# Side-chain changes in an antibody Fv directed at a Euzebya UPF0102 protein

The target was the UPF0102 protein DVS28_a3416 from Euzebya.

Target sequence: MHDRQQLGAHGEALAADHLRAAGHEILHRNWRTSVEGVRGELDLVTRDRDTLVVVEVKTRRSTLAGTASEAVGWQKRRRLRRLTGLYLAEHPHRGPVRGDVVALDLADDGRWAITHHRGVW

Starting Fv, numbered sequentially along each chain: VH: QVQLVQSGAEVKKPGASVKVSCKASGYIFSYAAFHWVRQAPGQGLEWMGRIDWKKGKTKYAPRLQDRVTMTRDTSTSTVYMELSSLRSEDTAVYYCARYPLPKGDYWGQGTTVTVSS VL: DVVMTQSPLSLPVTLGQPASISCKSSQSLSDNGTVTYLNWFQQRPGQSPRRLIYWASIRASGVPDRFSGSGSGTDFTLKISRVEAEDVGVYYCMQDFQAPYTFGQGTRLEIK

Here is the predicted structure of the unmutated complex.
């Protein structure tokens, strides 16, 4: 349980570092809406040139090949789209909006594997 | 801040074995891995192998795999590296390192092992 | 084994001037992911090694921004924009793409 939370925090930090190295500007981390009664958060909100990019970070400990599931299910996708709409109401943006996934797998040797899927939700 | 404190210097004869300890202070992330790296006098760094903290799984450099054993003791927060059938070329400073969290490593202070007849 | 080759092996630099160290690997340090498994370490005299850069270009925590890493494929560079007295030491590139993990020969940086 404690390790699970630590694993997620490390994964999110690495995702942010990767995105900065890829030229993204980090706008918000773990953003929550101010709208009363709405729960949930956006893991990372970034800007990649003129595009607002909402990034879902998936982190796991791999026991085999070191791959995390990259899929975002229909229910999660809908929730993220709603939160993204609320984000834009609070932080207006002109230009394209994109949903990315960054997947992080921690190998037995302490090495991290990272895969960045652009525009997948 | 995490500290890795290694055992003291050793003087050994050829053919003997040496066991170096590396004790971690503070919290150890269950998924951490500990690596051993050595440095012969005036020379560069050589990776010897690693051991994962949670399961104790090891991977050794092929040049050393017949002579090196790495273990860990979770109750004392200590990892060990044992090198057998020592030769003069094994004279080196031996470092333990906790392989990274995303923003940095922790390294022990090093243990000098001298192999001489 | 992946061979890591550094140049120069000796690098005298005037304080305040830039320094640049090259590292070449015998094979690509990336798989199908977006990460390049190339690291830079600093070893000050009498001290343990310290990671400066990981993933070819990401500074480790607490590393001054005068250090930067770049490169792709098999060619990598560590740069120091303005060398300070505390930068004296030996610099190593290292790959953790595949075991055995291997280091370059080291580049000794000295103030002239």
């Amino acid at each position: 349980m404690h390790d699970r939370q630590q694993l997620g925090a490390h994964g999110e930090a690495l995702a942010a570092d990767h995105l900065r190295a890829a030229g993204h500007e980090i706008l918000h981390r773990n953003w929550r809406t101010s709208v009363e009664g709405v729960r949930g958060e956006l893991d990372l909100v970034t800007r990649d040139r003129d595009t607002l990019v909402v990034v879902e970070v998936k982190t796991r400990r791999s026991t085999l090949a070191g791959t995390a599931s990259e899929a975002v299910g229909w229910q999660k996708r809908r929730r993220l789209r709603r939160l993204t709409g609320l984000y834009l109401a609070e932080h207006p943006h002109r230009g394209p909006v994109r949903g990315d996934v960054v997947a992080l797998d921690l190998a037995d040797d302490g090495r991290w594997a990272i895969t960045h899927h652009r525009g997948v939700w | 801040q995490v500290q890795l404190v290694q055992s003291g210097a050793e003087v050994k004869k050829p053919g003997a074995s040496v066991k170096v300890s590396c004790k971690a202070s503070g919290y150890i992330f269950s998924y951490a891995a500990f690596h051993w790296v050595r440095q012969a006098p005036g020379q560069g760094l050589e990776w010897m192998g690693r051991i994962d903290w949670k399961k104790g799984k090891t991977k050794y450099a092929p040049r050393l795999q017949d002579r090196v054993t790495m273990t860990r003791d979770t109750s004392t927060s200590t990892v060990y590296m044992e090198l057998s059938s020592l030769r003069s070329e094994d004279t080196a400073v031996y470092y333990c390192a906790r392989y990274p969290l995303p923003k940095g490593d922790y390294w022990g202070q090093g243990t000098t092992v001298t192999v001489s007849s | 084994d992946v061979v890591m080759t550094q140049s120069p092996l000796s690098l005298p630099v005037t304080l305040g001037q830039p320094a640049s160290i090259s590292c070449k690997s015998s094979q690509s340090l990336s798989d199908n992911g977006t990460v390049t498994y190339l690291n830079w370490f600093q070893q000050r005299p009498g001290q343990s090694p310290r990671r400066l850069i990981y993933w070819a270009s990401i500074r480790a925590s607490g590393v001054p921004d005068r250090f930067s890493g770049s490169g792709s494929g098999t060619d990598f560079t560590l740069k120091i924009s303005r060398v300070e007295a505390e930068d004296v030491g030996v610099y190593y590139c290292m790959q953790d793409f595949q075991a055995p993990y291997t280091f370059g020969q080291g580049t000794r940086l000295e103030i002239k």

All structures and outcomes reported here were computed, and they remain predictions that no measurement has verified.

## 1. Light-chain p.Tyr37Val

The predicted effect of p.Tyr37Val in CDR-L1 was negative relative to the starting design, which remained the baseline. The tyrosine had rested against target Arg111 and hydrogen-bonded to the backbone of target Trp112. The variant could not be placed reliably, but valine is probably too short for the first contact and has no hydroxyl for the second.

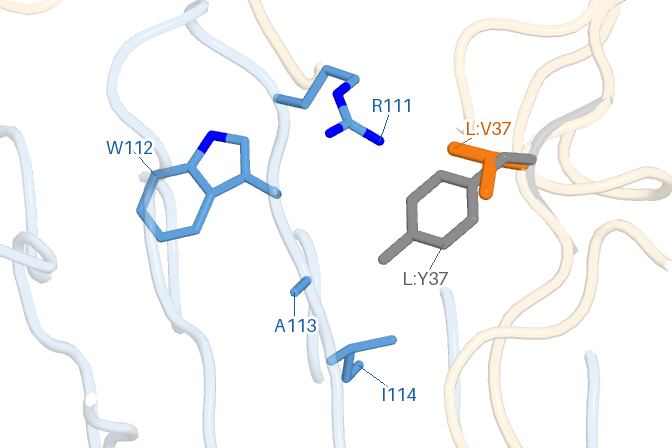
Light-chain p.Tyr37Val, with the old side chain in gray, the new one in orange and target Arg111 to Ile114 in blue. These views use one predicted model apiece and draw its polar contacts as dashes; the text follows the consensus of the predictions, so the two can differ.

## 2. Light-chain p.Tyr54Val

The framework change p.Tyr54Val gave a poorer predicted binder and was set aside. Tyr54 had lain against target Leu14 and formed a hydrogen bond with target Asp17. No dependable complex emerged with valine, suggesting that this mixed patch of helix suited a ring with a polar tip.

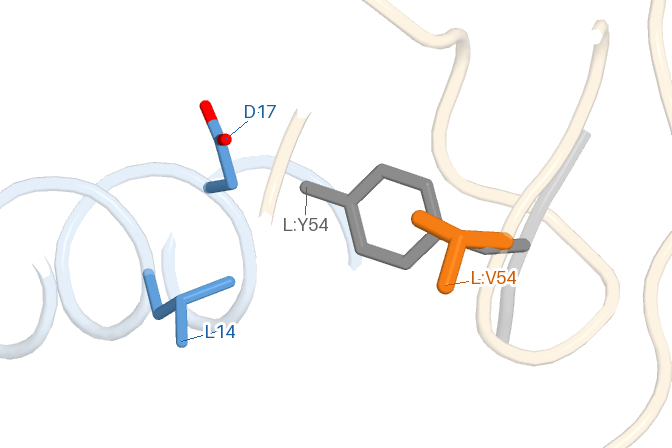
Light-chain p.Tyr54Val beside target Leu14 and Asp17.

## 3. Heavy-chain p.Pro100Gly

In CDR-H3, p.Pro100Gly was predicted to strengthen binding, and this variant became the baseline. Proline had only grazed target Gly110 and Trp112, whereas glycine made a hydrogen bond between its own backbone and that of Gly110. Glycine restores the amide hydrogen that proline lacks and frees the backbone, either of which may have helped the two loops meet.

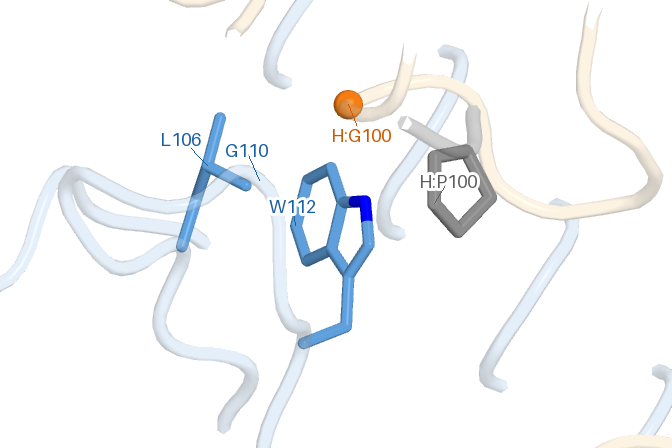
Heavy-chain p.Pro100Gly near target Leu106, Gly110 and Trp112, with the old binder superimposed on the new pose.

## 4. Heavy-chain p.Ser30Lys

The CDR-H1 change p.Ser30Lys was predicted to weaken binding and was not retained. Serine had hydrogen-bonded to target Asp3. Lysine lay against that aspartate and bonded to it through the binder's backbone, forming no salt bridge despite its opposite charge. Elsewhere, the backbone of light-chain Asp96 lost its hydrogen bond to target Arg111, which may have added to the cost.

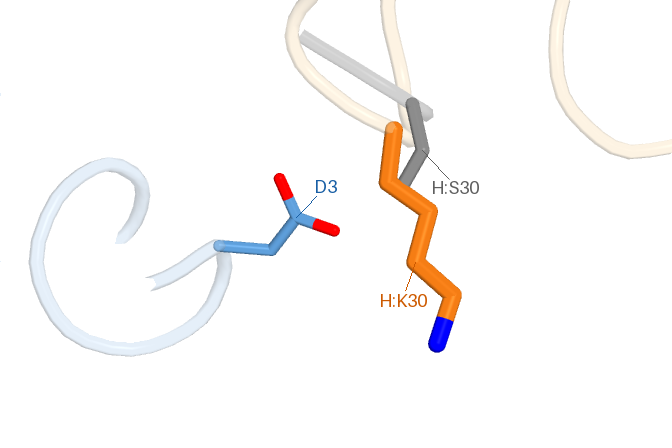
Heavy-chain p.Ser30Lys beside target Asp3.

## 5. Light-chain p.Ile58Ala

The predicted effect of p.Ile58Ala in CDR-L2 was about neutral, so the baseline kept isoleucine. Its contacts with target Asp17 and Ala21 disappeared with alanine, while light-chain Val35 gained one with target Ala113. Either the isoleucine contributed little or the new contact offset its loss.

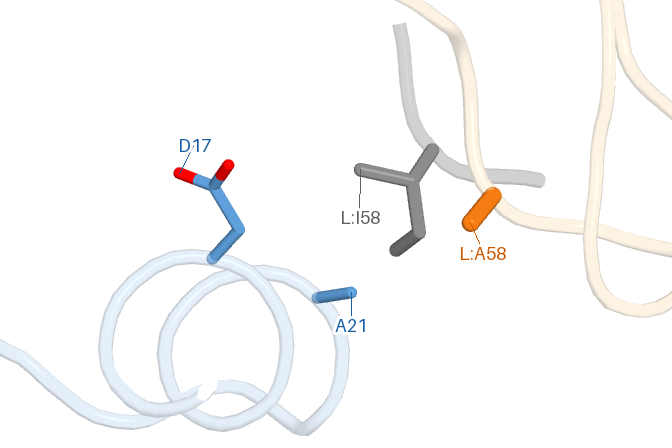
Light-chain p.Ile58Ala with target Asp17 and Ala21.

## 6. Heavy-chain p.Arg50Glu

Reversing a CDR-H2 charge with p.Arg50Glu produced a far poorer predicted binder, which was discarded. Arginine had sat against target Asp109, next to Asp108 in an acidic loop. Glutamate yielded no trustworthy binding geometry, plausibly because those aspartates repelled it.

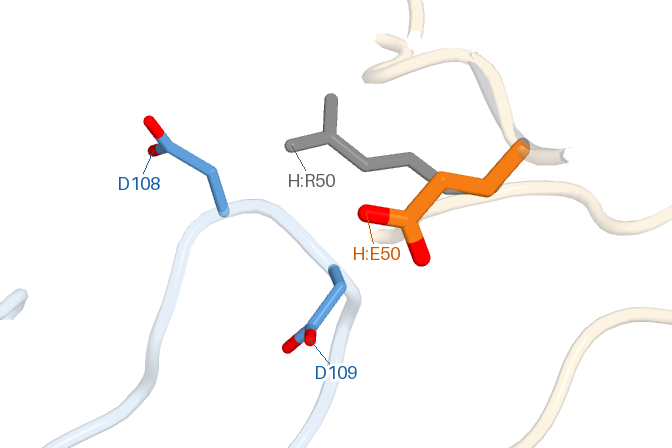
Heavy-chain p.Arg50Glu near target Asp108 and Asp109, with the variant superimposed on the earlier pose.

## 7. Heavy-chain p.Asp52Tyr

Also in CDR-H2, p.Asp52Tyr had a negative predicted effect and was dropped. Aspartate had made only marginal contact with target Arg61 and Asp108, and the variant's placement was uncertain. These contacts explained little, although the ring may have been too bulky, or a negative charge near Arg61 may have been useful.

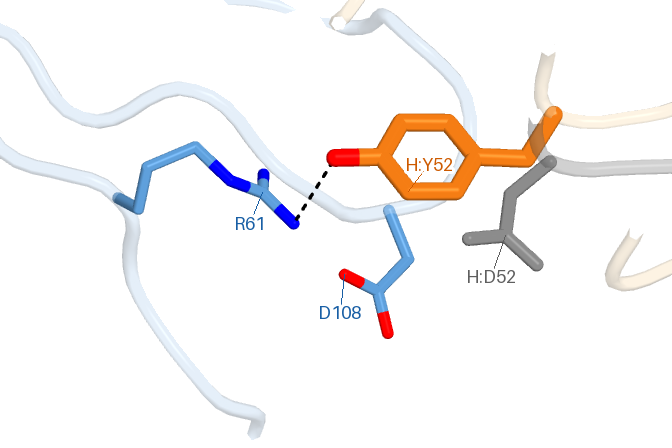
Heavy-chain p.Asp52Tyr with target Arg61 and Asp108.

## 8. Heavy-chain p.Leu101Asn

The CDR-H3 variant p.Leu101Asn was a better predicted binder, and the change joined Gly100 in the baseline. In the preceding baseline, leucine had merely brushed target His10 and Trp112. Asparagine settled against His10, and heavy-chain Arg50 gained contact with target Asp108. A compact polar amide may have suited the histidine better, though no new hydrogen bond appeared.

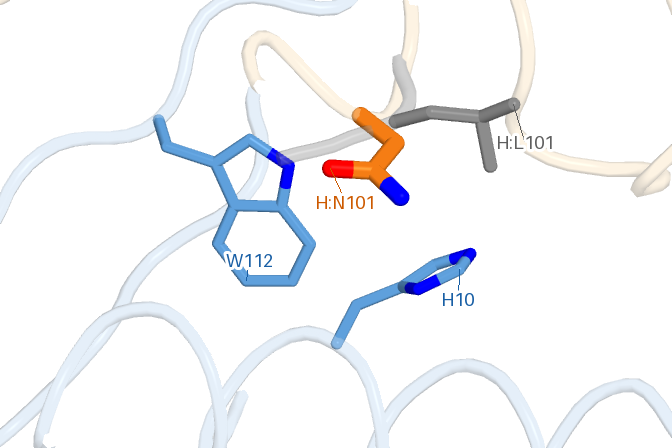
Heavy-chain p.Leu101Asn beside target His10 and Trp112.

## 9. Heavy-chain p.Lys103Trp

Further along CDR-H3, p.Lys103Trp was predicted to weaken binding greatly, and lysine was kept. It had run alongside target Leu14 and Asp17 and formed a salt bridge with the latter. The variant had no reliable bound arrangement, probably because tryptophan removed the charge and put a rigid ring against the helix.

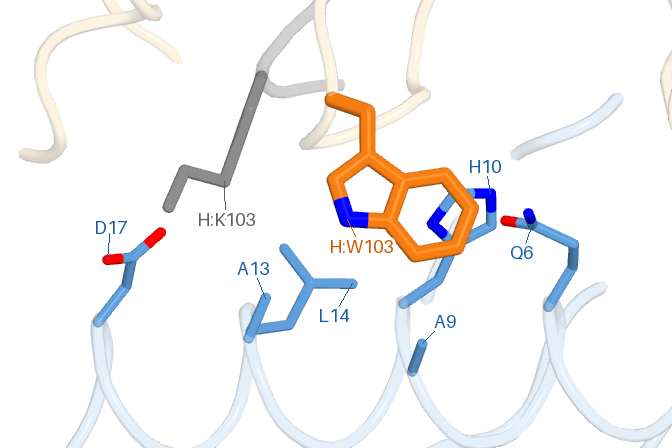
Heavy-chain p.Lys103Trp, superimposed on the earlier pose, near target His10, Ala13, Leu14 and Asp17.

## 10. Heavy-chain p.Tyr99Asp

The predicted effect of p.Tyr99Asp in CDR-H3 was strongly negative, leaving the baseline unchanged. Tyrosine had lain against target Gly110, where the lack of a side chain lets a ring approach the backbone. The variant could not be positioned with confidence. Loss of the tyrosine was a likely cause, perhaps compounded by adding an acid near target Asp109.

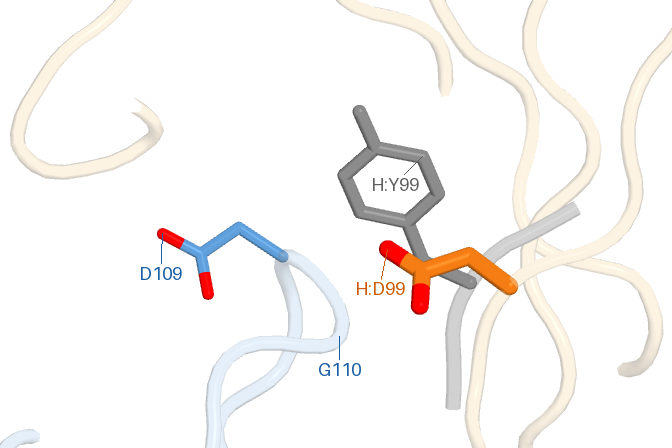
Heavy-chain p.Tyr99Asp with target Asp109 and Gly110.

## 11. Heavy-chain p.Tyr99Gly

At the same position, p.Tyr99Gly gave a much poorer predicted binder and was not adopted. It removed the side chain that had met target Gly110, and no credible complex resulted. Because glycine is uncharged, repulsion alone could not account for the sensitivity of this position.

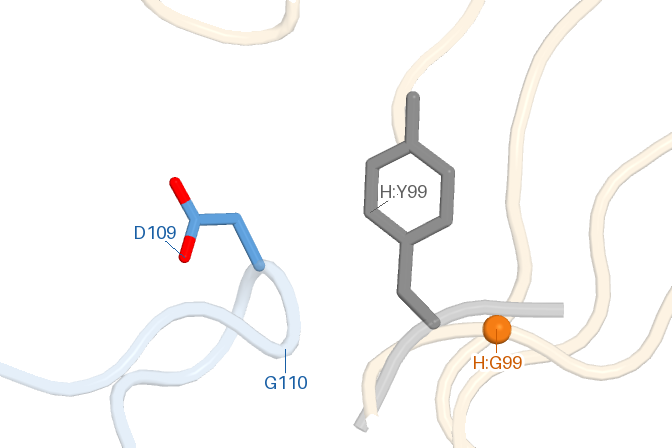
Heavy-chain p.Tyr99Gly beside target Asp109 and Gly110.

## 12. Light-chain p.Val35Tyr

In CDR-L1, p.Val35Tyr was predicted to weaken binding sharply, so the baseline stood. Valine had fitted against Ile114 on a target strand. The variant's contacts could not be established, but the much larger tyrosine may have lacked room there.

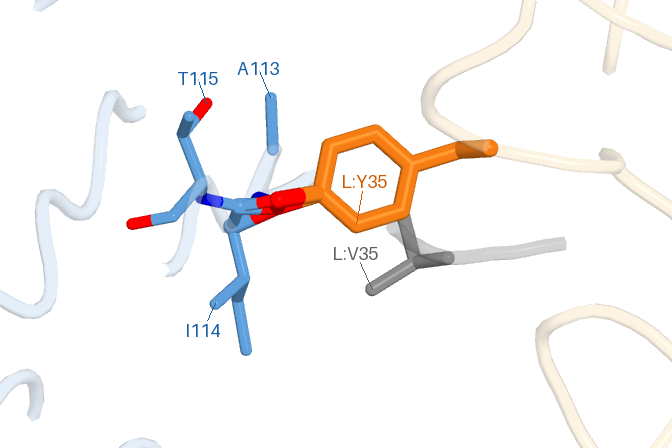
Light-chain p.Val35Tyr near target Ala113, Ile114 and Thr115.

## 13. Light-chain p.Thr34Ile

The neighbouring change p.Thr34Ile had a negative predicted effect and was left out. Threonine had touched target Ile114 and Thr115, whereas isoleucine reached only Thr115. The lost contact, or the lost hydroxyl, apparently outweighed a new hydrogen bond from the backbone of heavy-chain Tyr31 to target Arg61.

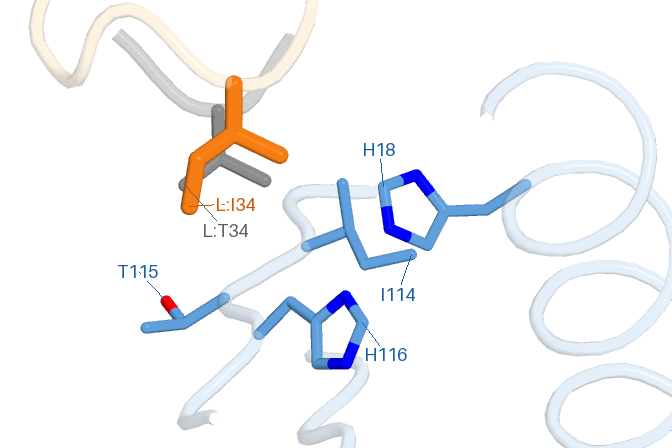
Light-chain p.Thr34Ile with target His18, Ile114, Thr115 and His116.

## 14. Light-chain p.Val35Asn

The predicted effect of p.Val35Asn was positive, and it was carried into the baseline. Asparagine preserved valine's contact with target Ile114, added one with Ala113 and hydrogen-bonded to the Ile114 backbone. Together with the tyrosine result, this suggested that the strand favored a small side chain able to pair with its exposed backbone.

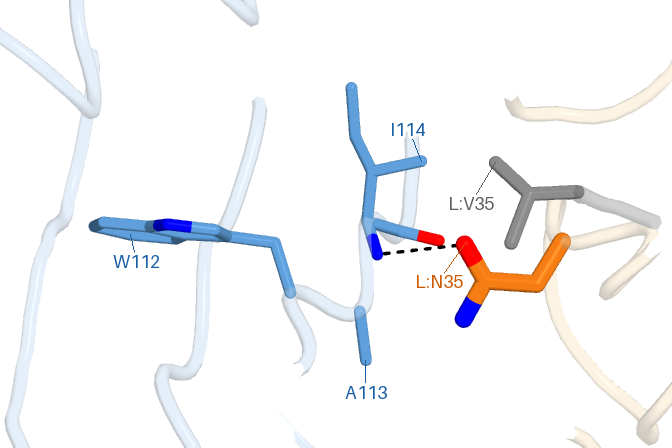
Light-chain p.Val35Asn beside target Trp112, Ala113 and Ile114.

## 15. Heavy-chain p.Tyr99Phe

The p.Tyr99Phe variant was a far poorer predicted binder, and tyrosine stayed. Phenylalanine retained a ring that could have met target Gly110, yet no convincing complex was obtained. All three replacements at this position lacked the tyrosine hydroxyl, which implied a role for it that the contacts did not explain.

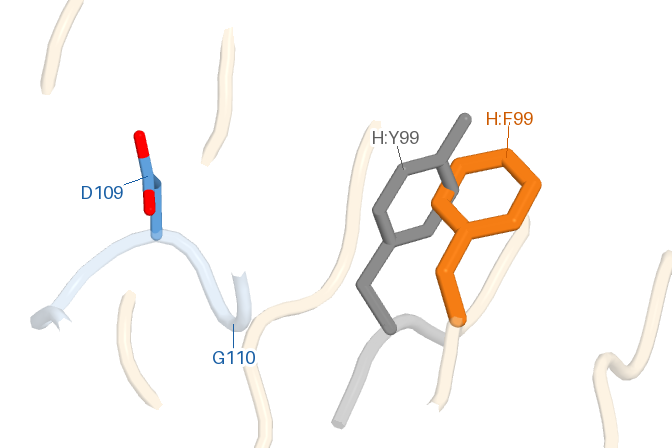
Heavy-chain p.Tyr99Phe near target Asp109 and Gly110, with the variant superimposed on the earlier pose.

## The resulting design and the target's preferences

The best design combined heavy-chain p.Pro100Gly and p.Leu101Asn with light-chain p.Val35Asn. It was a far better predicted binder than the starting Fv, although its interface was modelled with only moderate confidence.

Final Fv: VH: QVQLVQSGAEVKKPGASVKVSCKASGYIFSYAAFHWVRQAPGQGLEWMGRIDWKKGKTKYAPRLQDRVTMTRDTSTSTVYMELSSLRSEDTAVYYCARYGNPKGDYWGQGTTVTVSS VL: DVVMTQSPLSLPVTLGQPASISCKSSQSLSDNGTNTYLNWFQQRPGQSPRRLIYWASIRASGVPDRFSGSGSGTDFTLKISRVEAEDVGVYYCMQDFQAPYTFGQGTRLEIK

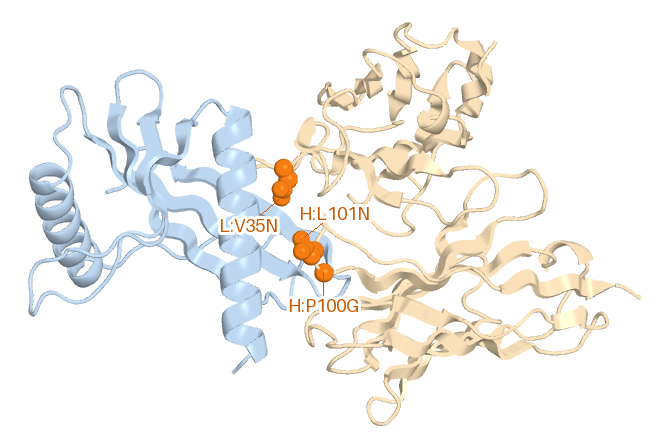
The whole final complex, with the target in pale blue, the binder in pale orange and side chains that differ from the start as orange spheres.

At the target loop spanning Asp108 to Gly110, the predictions favored a positive heavy-chain Arg50, a small acidic Asp52 and an intact Tyr99. In the final model, Asp52 formed a salt bridge with target Arg61. Glycine was preferred to proline at heavy-chain position 100, where its final backbone hydrogen bond went to target Trp112.

Along the target helix, the predictions favored serine at heavy-chain position 30 beside target Asp3, and a compact polar residue at heavy-chain position 101 beside target His10. Target Leu14 and Asp17 were best served by side chains combining a nonpolar body with a charged or polar tip, namely heavy-chain Lys103 and light-chain Tyr54. Light-chain position 58 tolerated shortening.

On the target strand from Arg111 to His116, the preference was for light-chain Tyr37 and the small polar Thr34 and Asn35, the latter two hydrogen-bonding to the target backbone in the final model. Overall, the predictions argued against reversing the charge of heavy-chain Arg50, replacing the tested tyrosines, or introducing bulky rings at heavy-chain positions 52 and 103 or light-chain position 35.